The target was beta-ketoadipate enol-lactone hydrolase from Burkholderiaceae.

Target sequence: MEKEVTAHLKHLPPRFFIAGFSLGGIVAFEFYRQARERIAGLALIASNARSDPDASKLKRHNLVAQAKRGDIAGVLQNELLPKYFSELCENREALSDLIVAMATATAPRFENQSAYAGERPDSRVMLSSMHVPVLILFGRDDRVVPRERQTEMAAAMPHAVMQEVARCGHFVPLEAPNACSLALQRWMGSAED

Starting nanobody, numbered sequentially along its chain: EVQLLESGGGEVQPGGSLRLSCAASGFTLSKEYNSWYRQAPGKQREWVSTIYSDDDTNYAESVKGRFTISRDNAKNTLYLQMSSLRAEDTAVYYCARSSFTFFFFFLFFAEKVWGQGTLVTVKP

Predicted complex (target, then binder):
């Protein structure tokens, strides 16, 4: 993953905004670590700054191994997605099918990001030095990432905007696309240059 | 080279109307997200409105019902029709282009390009 981030940075403009949802937010910290002077702003959607706990590392390692054996759909449908959506989400099955199709189409990238999530460094140490505009966006009903991970990041970054979305689980961009879009537009407008 | 040129600003009485224009060159407006932002003296720049590539629109709560964003694809020009103007609408108005690159799991990057701005003054 670190080498993949280095390679992607060569194809990005000199200065850019980065936004990451869940695993994407974890990888976004690696982009910031490698190229902080190029980051105009950081959005963390249903994510967190901690390293993986030992119990989660083992479970994640086993799920990555299953995905490498060609069962990425099984990993998502049976092990991950049942916790992702609010109990109030009425189109849950259709959204689950969409996520499985997207993950299957880009399976090597999913596997690399998932493996990095288990091996990731703790990013809390860099939070206090982040002076760029930061958005912390999460669902009220998120059962995958505790709210305490969001408040912990917000406390370390007094300039961050913390926004909770009602009636929304872990998958904020799909469960609440309008609220997500509005938050991102406001956040990008707050950057100074 | 990408360029954005705002015009149509000026002084207006409370309750009045203005139409702002943003001429775009170096890219096609209809294929991207186009926005208006504003910055009042001593304040941070704030989002006003966005028109999406599918022509859907969204507005900040403070301007909803009073402002209308639109574009003319033949002229490659973005517009902001402002009505029922208030003193708090006094600001430099910027048009902005947002270009996005999307990756799996909603890891995406955005670059934003700004115009020079046009001043709108609503007299007290």
């Amino acid at each position: 993953m670190e080498k993949e981030v280095t390679a992607h940075l060569k194809h990005l403009p000199p200065r850019f905004f980065i936004a990451g949802f869940s695993l994407g937010g974890i990888v976004a910290f690696e982009f910031y670590r490698q190229a902080r002077e190029r980051i105009a702003g950081l959005a963390l959607i249903a994510s967190n700054a901690r390293s993986d706990p030992d119990a989660s590392k083992l479970k994640r390692h086993n799920l990555v191994a299953q995905a490498k054996r060609g069962d990425i759909a099984g990993v998502l449908q049976n092990e991950l997605l049942p916790k992702y959506f609010s109990e109030l989400c009425e189109n849950r099955e259709a959204l689950s099918d969409l996520i499985v199709a997207m993950a299957t189409a880009t399976a090597p990238r999913f596997e690399n990001q998932s493996a990095y999530a288990g091996e990731r460094p703790d990013s809390r140490v860099m939070l206090s030095s982040m002076h760029v505009p930061v958005l912390i966006l999460f669902g009220r009903d998120d059962r995958v990432v505790p709210r305490e991970r969001q408040t912990e990041m917000a406390a370390a970054m007094p300039h961050a905007v913390m926004q909770e979305v009602a009636r929304c689980g872990h998958f904020v961009p799909l469960e609440a696309p309008n609220a997500c879009s509005l938050a991102l537009q406001r956040w990008m407008g707050s950057a100074e240059d | 080279e990408v360029q954005l040129l705002e015009s149509g600003g000026g002084e207006v009485q409370p309750g009045g109307s203005l139409r702002l224009s943003c001429a775009a060159s170096g890219f096609t407006l209809s294929k991207e997200y186009n926005s208006w932002y504003r910055q009042a003296p001593g304040k941070q720049r704030e989002w006003v409105s966005t028109i999406y590539s599918d022509d859907d629109t969204n507005y900040a709560e403070s301007v909803k019902g009073r402002f209308t964003i639109s574009r003319d694809n033949a002229k490659n020009t973005l517009y902001l029709q402002m009505s029922s103007l208030r003193a708090e609408d006094t600001a430099v108005y910027y048009c902005a282009r947002s270009s996005f690159t999307f990756f799996f799991f909603f890891l995406f990057f955005a670059e934003k390009v700004w115009g020079q701005g046009t001043l709108v003054t609503v007299k007290p």

All structures and outcomes here were predicted computationally, and none was checked by experiment.

## Round 1: N58F

If tested, N58F would be expected to come out behind the starting nanobody. In the binder's CDR2, N58 had only grazed L182 on a target helix. A phenylalanine could in principle pack against that leucine, but the variant could not be placed on the target with confidence, so no new contacts were available to explain the loss. The starting sequence remained the working design.

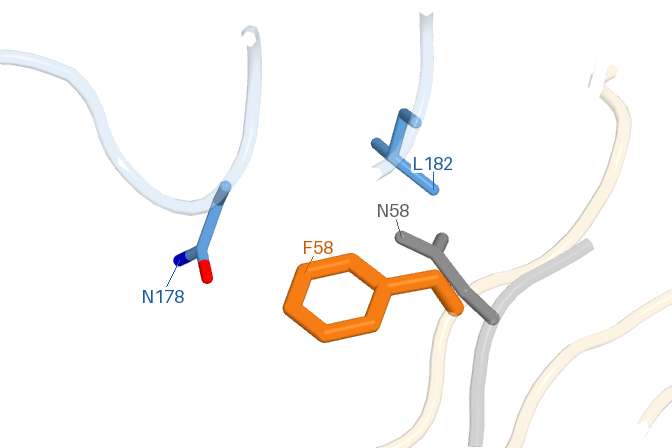
N58F beside target N178 and L182, with the old side chain gray, the new one orange and target residues blue. These views use one predicted model apiece and draw its polar contacts as dashes; a bond that most other predictions lack is treated as absent in the text.

## Round 2: L107V and K112I

Versus the working design, the CDR3 pair L107V and K112I was predicted to bind better. The smaller valine kept leucine's contacts with target I18, G24 and V27, while isoleucine took lysine's place against target M188, plausibly a better match for a nonpolar methionine. Binder A110 also reached M188 and binder R45 gained a backbone hydrogen bond to target S190, although binder F106 left target L174. Neither swap could be credited alone, and both were carried forward.

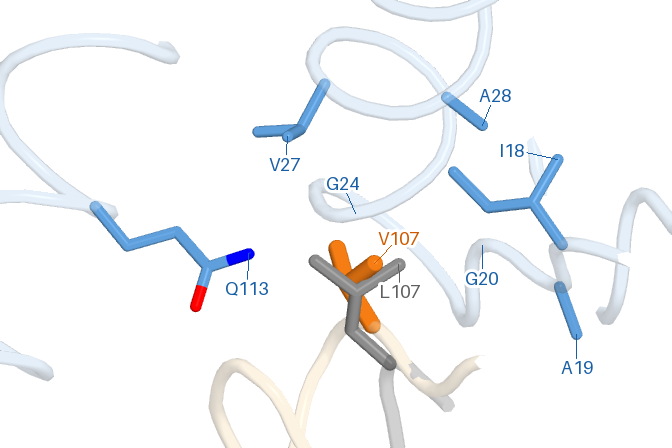
L107V among target I18, G24, V27 and their neighbours.

## Round 3: F108L

Here is what F108L did to this binder: it left predicted affinity about unchanged. In CDR3, F108 had formed a backbone-to-backbone hydrogen bond with A19 on a target strand and rested against target A19 and L184. Leucine lost the packing but kept the bond, suggesting that the main chain mattered more here than the ring. The working design kept F108.

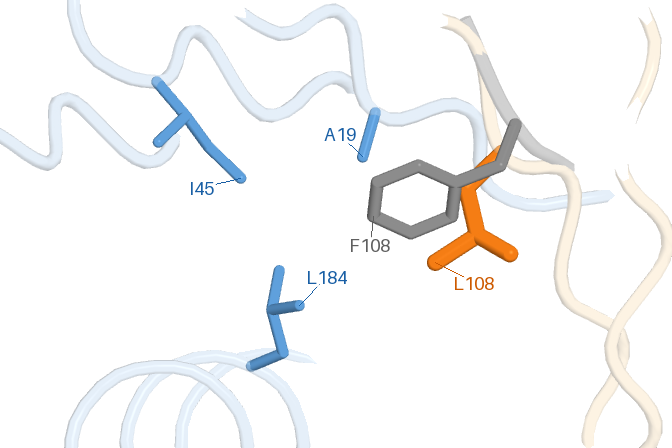
F108L with target A19, I45 and L184.

## Round 4: A110L

Introduced into the binder's CDR3, A110L was a neutral change for predicted binding. Leucine preserved alanine's backbone bond with target F17 and its contact with M188, and added packing against target F17, I18 and A19. Elsewhere, new contacts formed along the target helix bearing Q185, but binder R45 and Y52 lost hydrogen bonds. The gains and losses may have cancelled, and the swap was not kept.

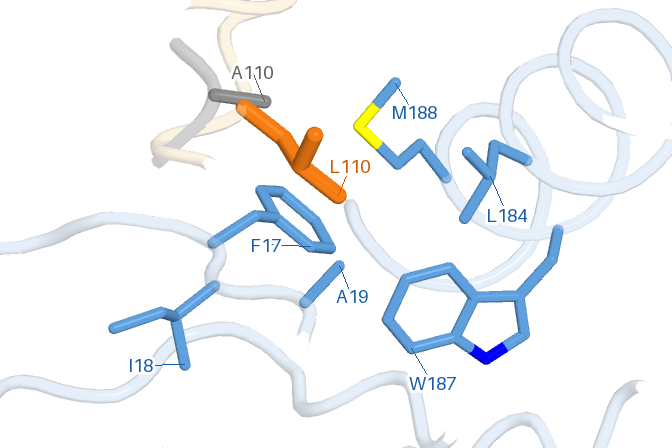
A110L near target F17, I18, A19 and M188.

## Round 5: A110F

Put to a test, A110F would be expected to finish level with the working design. The backbone bond and the target M188 contact survived, and the ring added packing against target F17. However, binder F100 came off M188 and binder F108 came off target L184, so the extra bulk seemed to trade one contact for another. Alanine stayed.

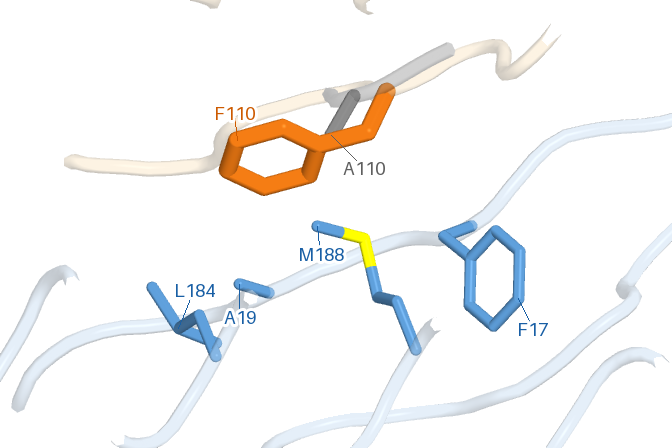
A110F with target F17, A19, L184 and M188.

## Round 6: F106G

Compared with the working design, F106G was modelled as binding about equally well. Removing this CDR3 ring ended its packing against target F21, but the backbone hydrogen bond with F21 remained. Next door, binder F105 gained contacts with target L23 and V27 and a backbone bond with G24, which may have compensated. The swap was left out.

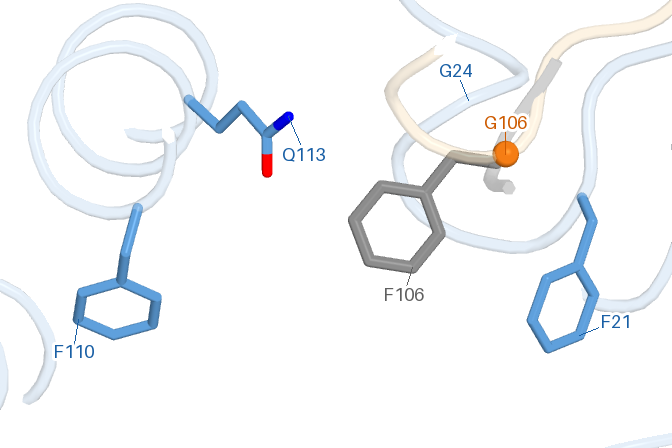
F106G beside target F21, G24, F110 and Q113.

## Round 7: F106L and E111I

The effect of F106L with E111I was to keep computed affinity about where it was. Leucine retained both the backbone bond and the packing with target F21, again suggesting that binder position 106 did not need a ring. Further along CDR3, isoleucine lay against target P13 as glutamate had. Binder I112 reached target F17, while binder R45 lost its bond to target S190. Neither swap was adopted.

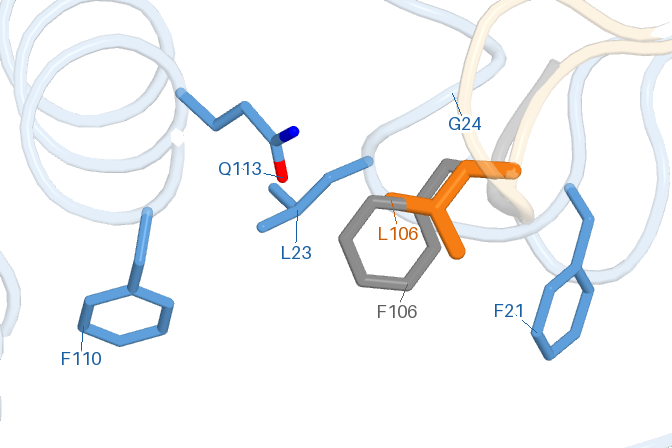
F106L near target F21, L23 and G24.

## Round 8: F103Y and F109Y

Placed together in CDR3, F103Y and F109Y were neutral for predicted binding. Each added a hydroxyl to a ring facing largely nonpolar surface. Binder residue 103 kept target H8 and exchanged V27 for L12. Binder residue 109 kept target L12 and F16 and gained P13, but gave up H8, I18 and F31. This patch apparently accepted more than one arrangement of aromatic rings. Both phenylalanines stayed.

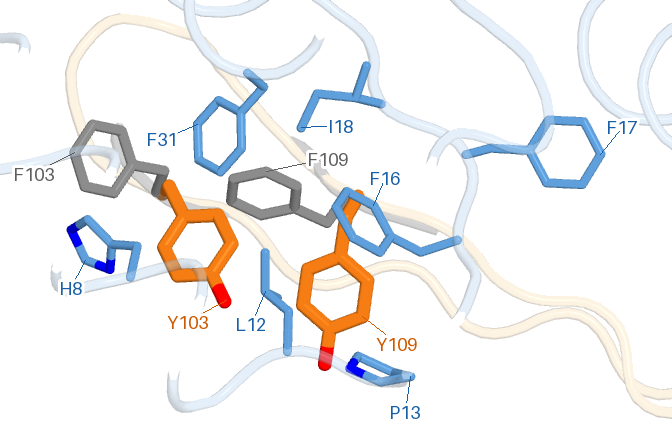
F109Y and F103Y among target H8, L12, P13, F16, I18 and F31.

## Round 9: T50Y

If tested, T50Y would be expected to come out ahead of the working design. In CDR2, threonine had touched and hydrogen-bonded to target Q185. Tyrosine gave up that bond but spread across S181, L182 and Q185 on the target helix. Binder Y33 also gained packing there and a hydrogen bond to S181, while binder Y52 lost its bond to Q185. Broader coverage of the helix probably outweighed the lost bonds, and T50Y joined the working design.

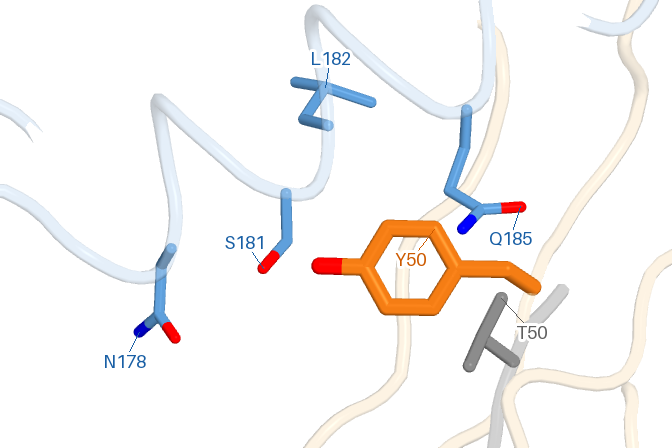
T50Y against target N178, S181, L182 and Q185.

## Round 10: F104P

Versus the working design, F104P was predicted to bind better. This CDR3 phenylalanine had lain against target E4, V27 and R109, whereas proline made no consistent contact. Neighbouring binder F105 moved from target M102 to M1. These contacts did not explain the gain, though proline restricts the backbone and may have favored a loop shape suited to the site. The swap was carried forward.

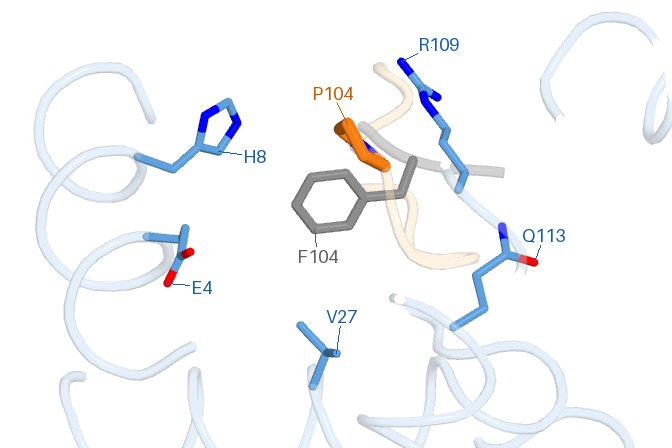
F104P with target E4, H8, V27, R109 and Q113.

## Round 11: A110L

Here is what A110L did to the updated binder: it lowered predicted affinity. Leucine again kept alanine's contacts and added packing against target F17 and I18. Binder Y37 gained a hydrogen bond, but binder R45 lost one, F105 left target M1 and F100 left target M188, perhaps through crowding. A swap that had been neutral in round 4 thus carried a cost in a changed background. Alanine stayed.

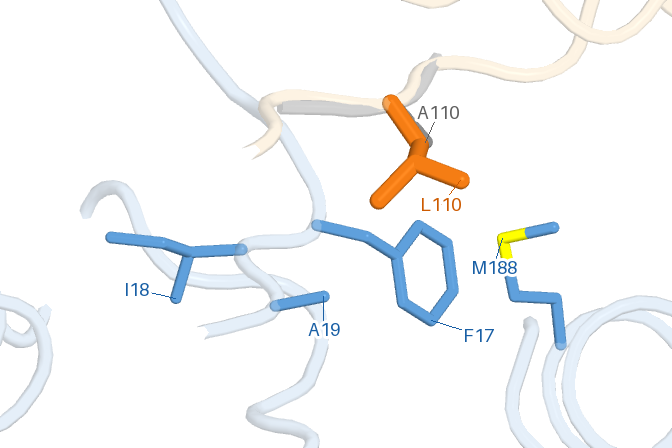
A110L beside target F17, I18, A19 and M188.

## Round 12: E111I

Introduced on its own, E111I was a setback for predicted binding. Both glutamate and isoleucine leaned on P13 in a target loop, and nothing shifted elsewhere, so the contacts offered no explanation. Simply making this position more hydrophobic did not help, and the working design kept E111.

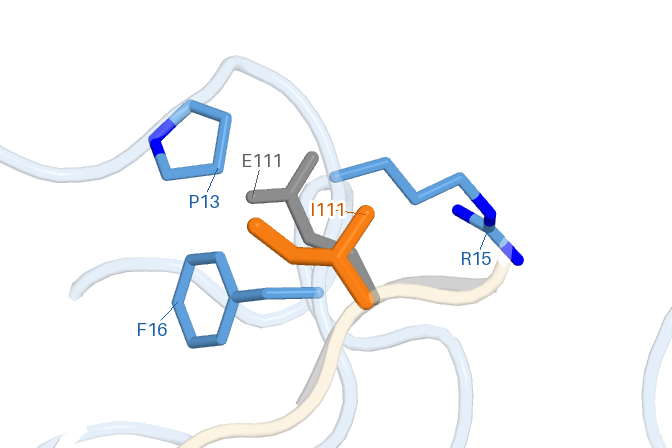
E111I near target P13, R15 and F16.

## Round 13: F106G and A110L

In a test, F106G with A110L would be expected to fall behind the working design. Both backbone bonds survived. Glycine gave up packing against target F21 and Q113, while leucine added target F17, I18 and A19. Meanwhile, binder F100 and I112 both lost target M188. This echoed round 11 and pointed toward the leucine, although the missing ring could have contributed. Both swaps were dropped.

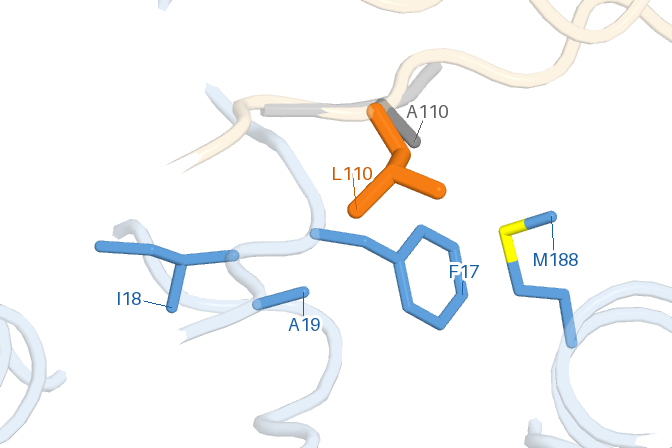
A110L with target F17, I18, A19 and M188.

## Round 14: F108L and E111T

Against the working design, F108L with E111T was computed to bind about equally well. Leucine held the backbone bond with target A19 but lost the ring's contacts with A19, I45 and L184. Threonine kept target P13 and also reached F16. Either both swaps were neutral or their effects offset each other, and the pair was not adopted.

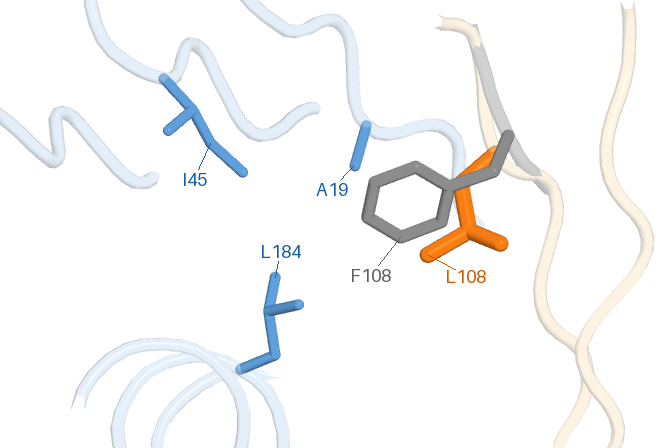
F108L beside target A19, I45 and L184.

## Round 15: F103N and F105Y

The effect of F103N with F105Y was to lower predicted affinity. Binder F103 had packed against target H8 and F31, whereas the small, polar asparagine only brushed H8. At binder position 105, tyrosine left target M1 and V27 for Q113. Binder P104 gained a backbone bond to Q113, and binder S98 lost its bond to target Q185. Losing the ring at 103 was a plausible cause, but the pair did not isolate it. Neither swap was kept.

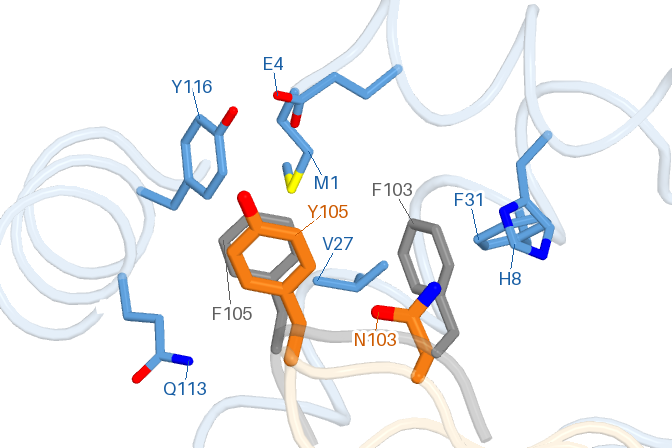
F105Y and F103N among target M1, H8, V27, F31 and Q113.

## Round 16: Y50R and F108P

Introduced together, Y50R and F108P were a large setback for predicted binding. The variant had no reliable placement on the target, so only the old contacts offered clues. Arginine put a charge where binder Y50 had covered target L182 and Q185. Proline, which lacks a backbone amide hydrogen and fits strands poorly, replaced a residue paired with target A19. Either could have done the damage, and both were discarded.

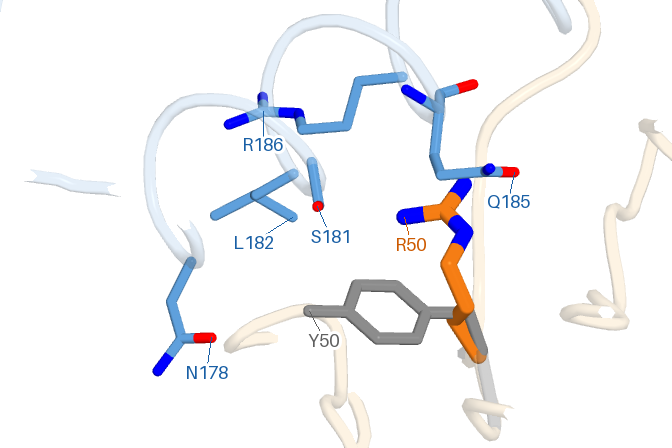
Y50R, laid onto the earlier design's pose, near target S181, L182, Q185 and R186.

## Round 17: V107I and A110F

If tested, V107I with A110F would be expected to trail the working design. Isoleucine touched target I18, G24 and V27, just as valine had. Phenylalanine added packing against target F17, but binder F100 again lost target M188, and binder F105 shifted from target M1 to target R109 and F110. Bulk at binder position 110 was a reasonable suspect, though V107I could not be cleared. The working design was unchanged.

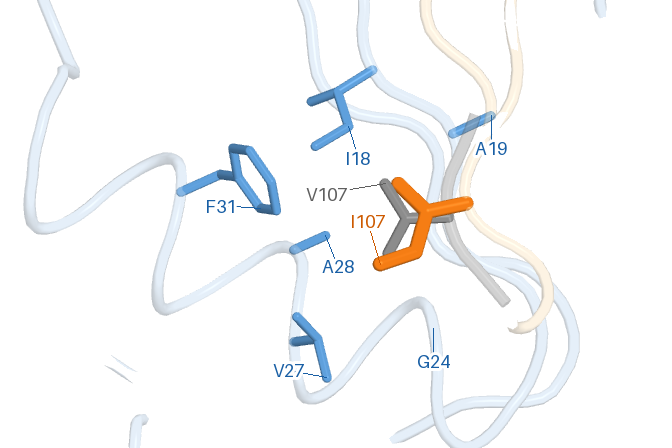
V107I among target I18, G24, V27 and F31.

## Round 18: F105Y and E111T

Versus the working design, F105Y with E111T was predicted to bind better. Tyrosine kept target V27, left M1, and settled against E4 and Q113 with a hydrogen bond to E4. A ring tipped with a hydroxyl seemed well suited to this mix of nonpolar and polar neighbours. Threonine again added target F16 to the P13 contact. Each swap had appeared before with a different partner and without a gain, but neither was tried alone, so the credit stayed with the pair. Both were kept.

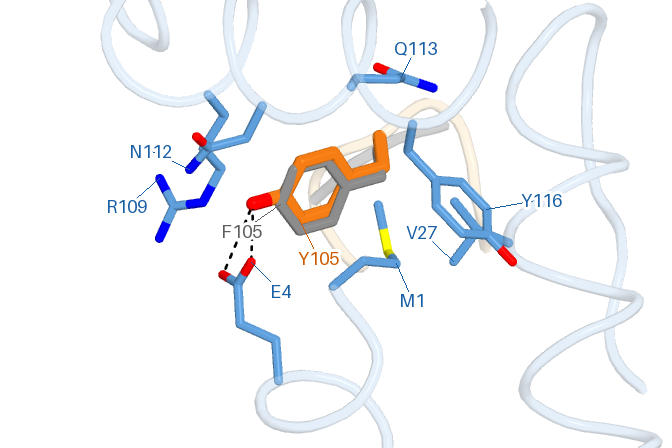
F105Y with target M1, E4, V27 and Q113.

## The resulting design

The best design overall carried T50Y, F104P, F105Y, L107V, E111T and K112I. It was predicted to bind far better than the starting nanobody, with a confidently modelled interface.

Final sequence: EVQLLESGGGEVQPGGSLRLSCAASGFTLSKEYNSWYRQAPGKQREWVSYIYSDDDTNYAESVKGRFTISRDNAKNTLYLQMSSLRAEDTAVYYCARSSFTFFPYFVFFATIVWGQGTLVTVKP

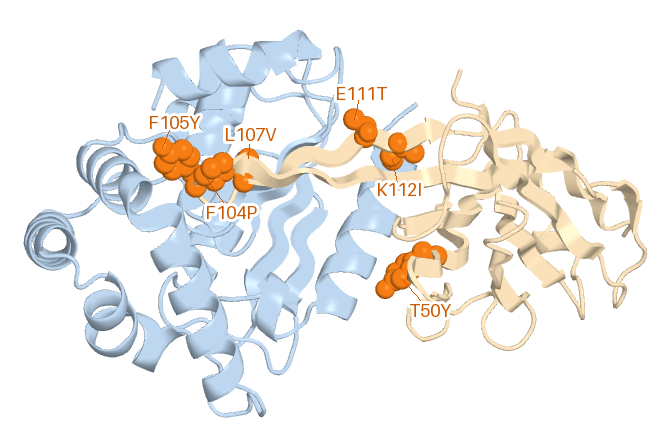
The whole final complex, with the target pale blue, the binder pale orange and side chains that differ from the start as orange spheres.

## What the predictions favored

The predictions favored a CDR3 that paired with the target's strand, with binder positions 106, 108 and 110 bonding through their backbones to target F21, A19 and F17. Smaller side chains were tolerated at 106 and 108 where that pairing survived. Around it, the preferred binder offered nonpolar packing: valine at 107 against target I18, G24 and V27, isoleucine at 112 against target M188, and aromatic rings at 103 and 109 near target H8 and L12. Proline suited binder position 104, and tyrosine at 105 was favored together with threonine at 111.

On the target helix bearing S181, L182 and Q185, the predictions favored tyrosine at binder position 50, supported by binder Y33, Y37 and W47.

They argued against enlarging binder A110, which added contacts but never improved predicted binding, and against phenylalanine at 58 or isoleucine alone at 111. On the weaker evidence of paired swaps, they also discouraged a small polar residue at 103, arginine at 50 and proline within the paired strand at 108.